# Reshaping an antibody against a Fremauxvirus nuclease

The surface this antibody covers is a patch of strands bearing mostly hydrophobic side chains, bordered by glycine-containing loops and parts of helices. It belongs to a nuclease from Fremauxvirus, and the sequence may represent just one domain. All structures and changes in binding described here are computed, not measured.

Target: MIENKWVTKVLKPRLKHMFPGCIIMKNDPNDNQGIPDITVVWGGTVAMLEAKKKATAKRQPNQEWYIDHCKHDLSIFAEVVYPENLDEVMDDLYDYFYH

Starting antibody Fv: VH: QVQLVQSGAEVKKPGSSVKVSCKASGGTFNNYILGWVRQAPGQGLEWVGSVISVIGITNYARKFQGRVTITADKSSNIAYMELTSLRFEDTAVYYCARIGPQYTPGGVPTPGFEFNVWGQGTTVTVSS VL: QSALTQPPSASGSPGQSVTISCTGTYNDDEEYIGLSWYQQHAGKVPKLMIFEASLRPSGVPDRFSGSKSGNTASLTVSGLQAEDEADYYCSSVTDEDLKWVFGGGTKLTVL

HC and LC mark the antibody's heavy and light chains, each numbered sequentially rather than by an antibody convention. Residues without either prefix belong to the target. Each mutant is compared with the baseline, the best design so far.

## The loops facing Ile23 and Ile76

Would the HC F113W/LC E96F mutant outcompete the starting design for the target? Plausibly not; the predictions have them evenly matched. HC Phe113, in CDR-H3, rests against Ile23, Val41, Trp42 and Gly43. Tryptophan keeps the first two contacts and adds a hydrogen bond to the Gly21 backbone. LC residue 96, in CDR-L3, only grazes Ile23, Ile24 and Met25 as either glutamate or phenylalanine.

Elsewhere, LC Asp95 gains a salt bridge with Lys16 and HC Ile55 trades Met48 for Tyr66, while HC Val54 loses Leu74 and LC Ile33 loses Gly21. Gains and losses may cancel, and neither swap is kept.

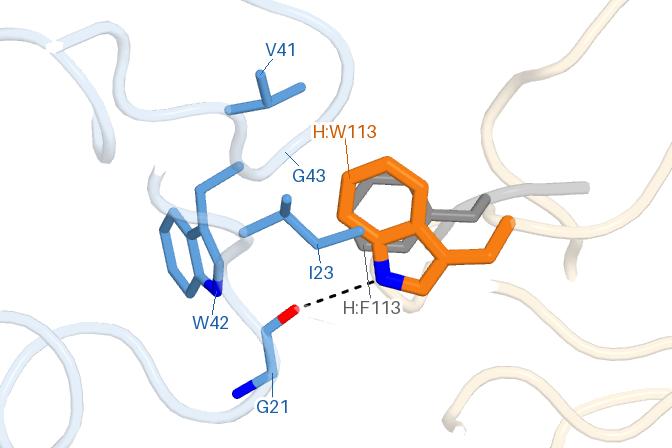
HC F113W beside Gly21, Ile23, Val41, Trp42 and Gly43, with the old side chain gray, the new one orange and target residues blue. Each close-up shows one of several predicted models, with close polar atoms joined by dashes; the text goes by what most predictions agree on, which may be fewer bonds.

What does LC D95S do to binding? Nothing appreciable, by prediction. Here LC Asp95 merely brushes Lys16, Cys22, Ile23 and Ile24, and serine brushes only the two isoleucines. With no steady charge pairing in this baseline, the acid apparently has little to lose. The baseline stands.

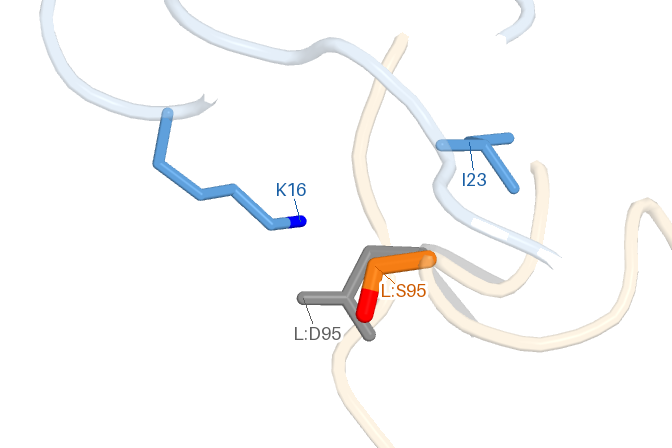
LC D95S with the target's Lys16 and Ile23.

Is HC N31P an improvement or a regression? Neither; its modelled binding is on par. HC Asn31, in CDR-H1, has no stable contact, whereas proline sets its nonpolar ring against Ile76. The chemistry is compatible, but the added contact brings no evident benefit, and the swap is dropped.

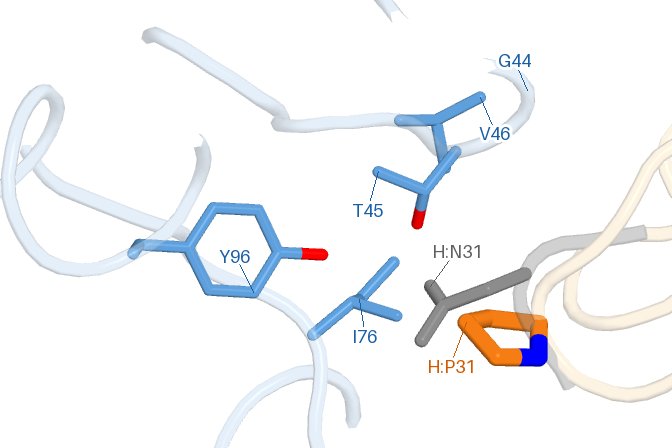
HC N31P near Gly44, Thr45, Val46, Ile76 and Tyr96.

Is HC F113W alone predicted to strengthen or weaken binding? Neither; it stays about the same, as does the baseline. Again tryptophan holds Ile23 and Val41, gives up Trp42 and Gly43, and bonds to the Gly21 backbone. Its indole NH can donate a hydrogen bond, as phenylalanine cannot, which may offset the lost packing.

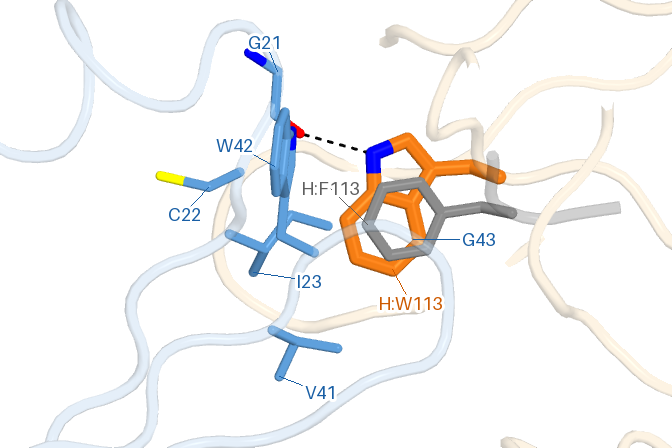
HC F113W among Gly21, Cys22, Ile23, Val41, Trp42 and Gly43.

## CDR-H2 and the LC loops

After HC I52V, does predicted binding go down, go up or stay level? It goes down. HC residue 52, in CDR-H2, sits against Val46 as either isoleucine or valine, and LC Leu98 even picks up Ile23. The contacts do not explain the loss, though valine, one carbon smaller, may fill this hydrophobic spot less snugly. Isoleucine stays.

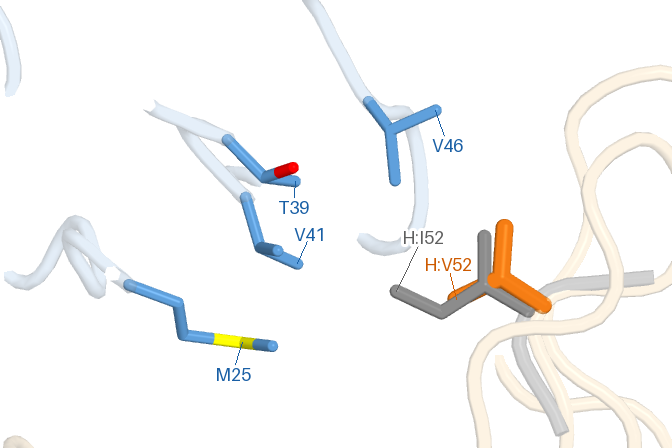
HC I52V with Met25, Thr39, Val41 and Val46.

Does LC E31D help or harm binding? It helps, according to the prediction, and this mutant becomes the baseline. The swap shortens a CDR-L1 side chain while keeping its charge, and neither version steadily touches the target. Elsewhere, LC Asp95 forms a salt bridge with Lys16 and LC Ile33 leaves Gly21. The effect is presumably indirect, perhaps a settling of neighboring loops. The bridge is not a complete explanation, since it also appears in HC F113W/LC E96F without any net gain.

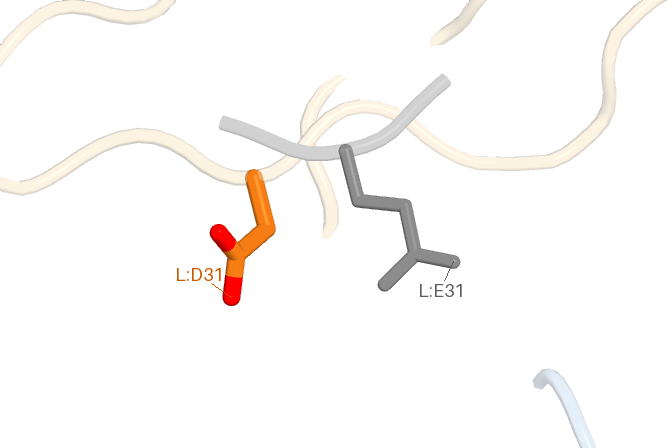
LC E31D, with no target residue near enough to be drawn.

Would LC E96A outcompete this new baseline? No, it would be expected to lose, so glutamate remains. Both side chains make only glancing contact with Ile23, Ile24 and Met25, leaving the drop unexplained. Since phenylalanine is tolerated in the earlier double mutant, we cannot conclude that the charge itself is required.

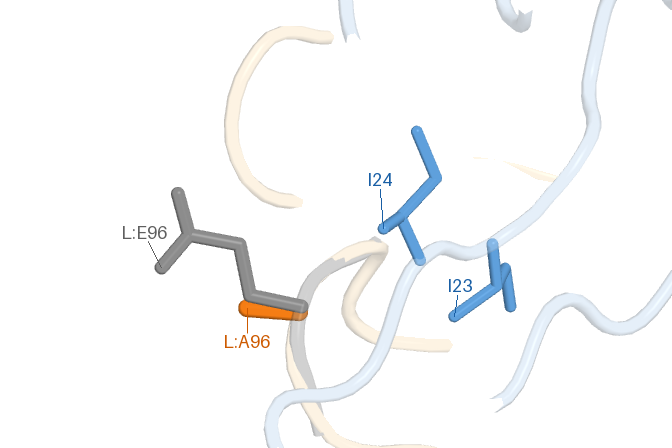
LC E96A beside Ile23 and Ile24.

## The HC loops around Gly43 and Val46

What about HC I99D and binding? The swap is predicted to impair it severely and is discarded. HC Ile99, at the base of CDR-H3, lies against Gly43. The mutant has no reliable bound arrangement, so its contacts cannot be read. Glycine offers no side chain to pair with a charge, and shielding an aspartate from water here is probably costly.

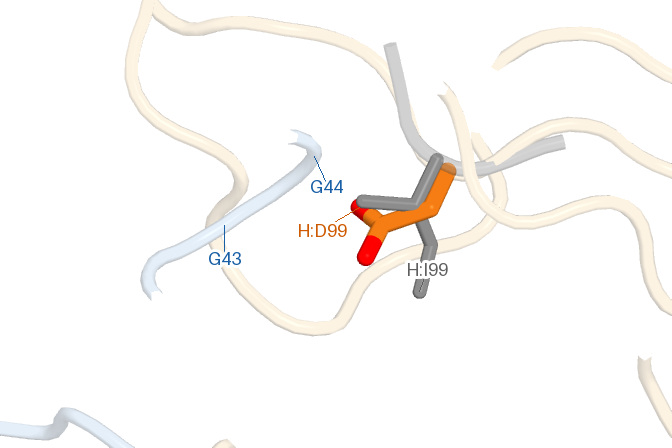
HC I99D near Gly43 and Gly44, with the mutant laid onto the earlier design's pose.

Does HC Y32F/I52Y mark an improvement or a regression? A large regression in computed binding, and the baseline holds. HC Tyr32, in CDR-H1, only skims Gly44, while HC Ile52 meets Val46. After both swaps, the antibody cannot be placed with confidence. A bulky ring at HC position 52 may crowd the interface, but the lost hydroxyl at HC position 32 could also matter; neither swap is tested alone.

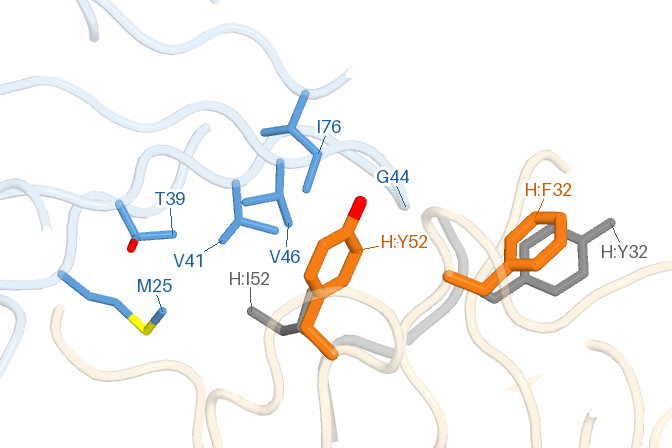
HC Y32F/I52Y with Met25, Thr39, Val41, Gly44, Val46 and Ile76.

Is HC I52E predicted to strengthen binding or weaken it? To weaken it greatly, so it too is set aside. Glutamate puts a charge where isoleucine meets nonpolar Val46, and no dependable pose emerges. Taken with the valine and tyrosine mutants, this suggests a site that is particular about both hydrophobicity and shape.

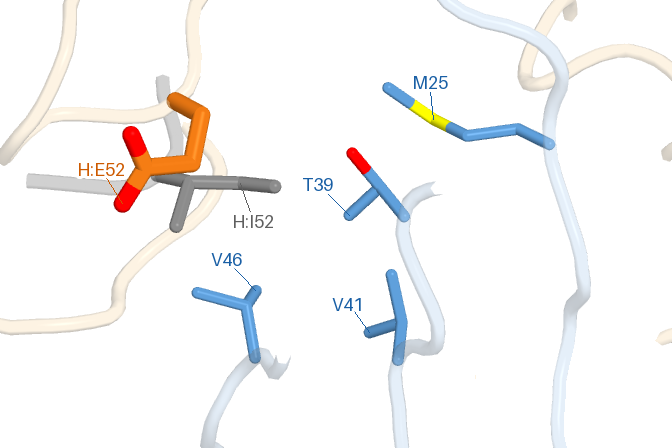
HC I52E with Met25, Thr39, Val41 and Val46.

Which way does predicted binding move after HC P109L? It stays level, and proline is retained. Neither residue at this CDR-H3 position makes lasting contact with the target, so the extra hydrophobic surface of leucine seems to go unused.

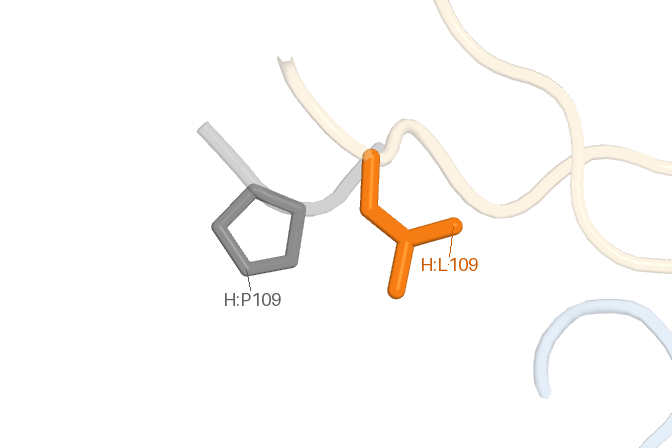
HC P109L, with the old binder laid onto the new pose and no target residue close enough to show.

Does HC I99D/P111Y help or harm? It harms predicted binding badly and is not adopted. In the baseline, HC Ile99 contacts Gly43 and HC Pro111, also in CDR-H3, leans on Trp42; the mutant's placement is too uncertain to describe. Because HC I99D alone already causes a large loss, we learn little about the tyrosine.

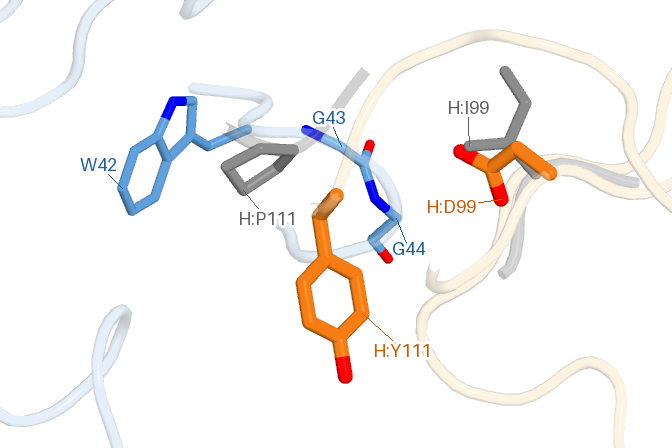
HC I99D/P111Y near Trp42, Gly43 and Gly44, with the mutant overlaid on the earlier design's pose.

## CDR-L3 and CDR-H3

Would LC D95W beat the baseline for the target? No, it would plausibly lose, and aspartate stays. LC Asp95 now has a salt bridge with Lys16, which tryptophan replaces with faint contacts to Lys16, Ile23 and Ile24. Losing the bridge is a reasonable explanation, and it fits serine being harmless in a baseline that lacks one. Tryptophan's bulk may also contribute.

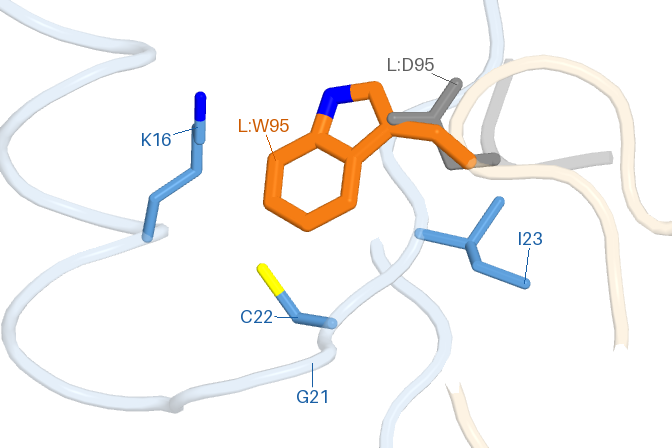
LC D95W near Lys16, Gly21, Cys22 and Ile23.

And how does HC P101R affect binding? It improves it in the prediction, giving us a new baseline. HC Pro101, in CDR-H3, has no steady partner, but arginine reaches the backbones of Gly43 and Phe97 and hydrogen-bonds to both. A long side chain tipped with donors is well suited to exposed carbonyl oxygens.

The loop's other contacts shift too: HC Pro109 takes over Trp42 from HC Pro111, which gains a backbone-to-backbone hydrogen bond with Gly43. Both the new bonds and the removal of a rigid proline may contribute.

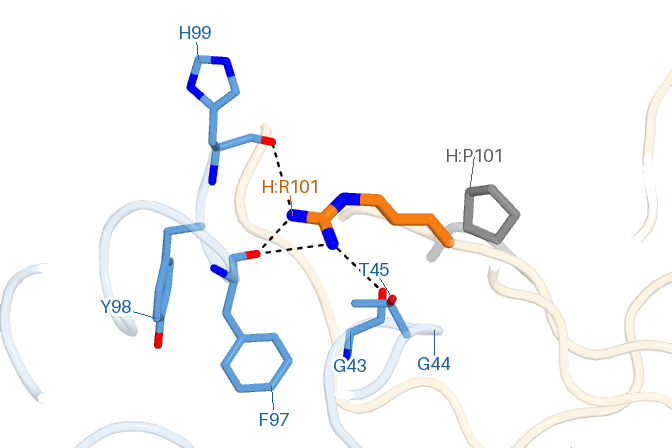
HC P101R with Gly43, Gly44, Thr45, Phe97, Tyr98 and His99.

Is HC P111S/F113N an improvement or a regression? A predicted improvement, and both swaps are carried forward. HC Ser111 keeps proline's contact with Gly21 and its backbone bond to Gly43. HC Asn113 gives up phenylalanine's packing against Ile23 and Val41 and hydrogen-bonds to the Gly21 backbone. LC Asp95 also gains a backbone-to-backbone bond with Ile24.

Smaller polar residues may let the loop fit the target's backbone more closely. Neither swap can take the credit alone, especially as tryptophan at HC position 113 also bonds to Gly21 without a gain.

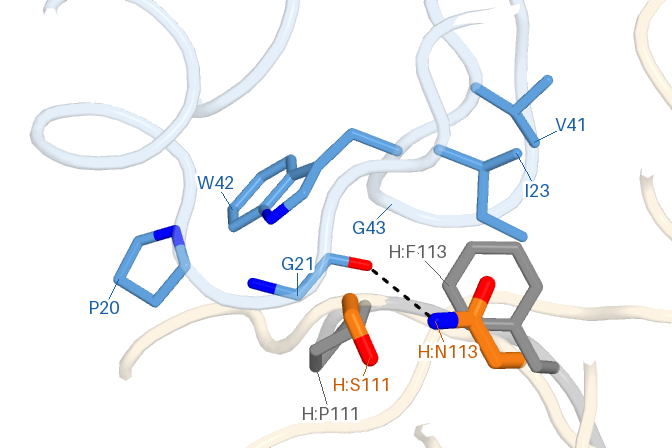
HC P111S/F113N among Pro20, Gly21, Ile23, Val41, Trp42 and Gly43.

## The whole interface

The best design combines LC E31D with HC P101R/P111S/F113N. It is predicted to bind far better than the starting antibody, with a confidently modelled interface.

Its sequence: VH: QVQLVQSGAEVKKPGSSVKVSCKASGGTFNNYILGWVRQAPGQGLEWVGSVISVIGITNYARKFQGRVTITADKSSNIAYMELTSLRFEDTAVYYCARIGRQYTPGGVPTSGNEFNVWGQGTTVTVSS VL: QSALTQPPSASGSPGQSVTISCTGTYNDDEDYIGLSWYQQHAGKVPKLMIFEASLRPSGVPDRFSGSKSGNTASLTVSGLQAEDEADYYCSSVTDEDLKWVFGGGTKLTVL

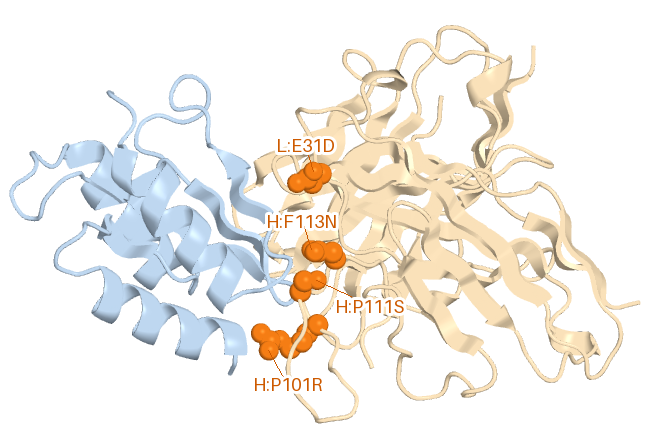
The final complex, with the target pale blue, the antibody pale orange and side chains that differ from the start as orange spheres.

So what does this target want? The predictions favor nonpolar side chains over its hydrophobic patch: HC Ile52 on Val46, HC Val54 on Leu74 and Ile76, and LC Ile33, Val93 and Leu98 around Ile23, with the leucine also covering Met25 and Val41. HC Val108 and Pro109 meet Tyr98, and the proline also meets Trp42.

Along the exposed backbone, they favor hydrogen bonds: HC Arg101 to Gly43 and Phe97, HC Ser111 through its own backbone to Gly43, and HC Asn113 to Gly21. They also favor aspartate at LC position 31, apparently indirectly, and at LC position 95, although the final model features that residue's backbone bond to Ile24 rather than the Lys16 bridge.

They argue most strongly against acids at HC positions 52 and 99 and against the HC Y32F/I52Y pair, and also against valine at HC position 52, tryptophan at LC position 95 and alanine at LC position 96.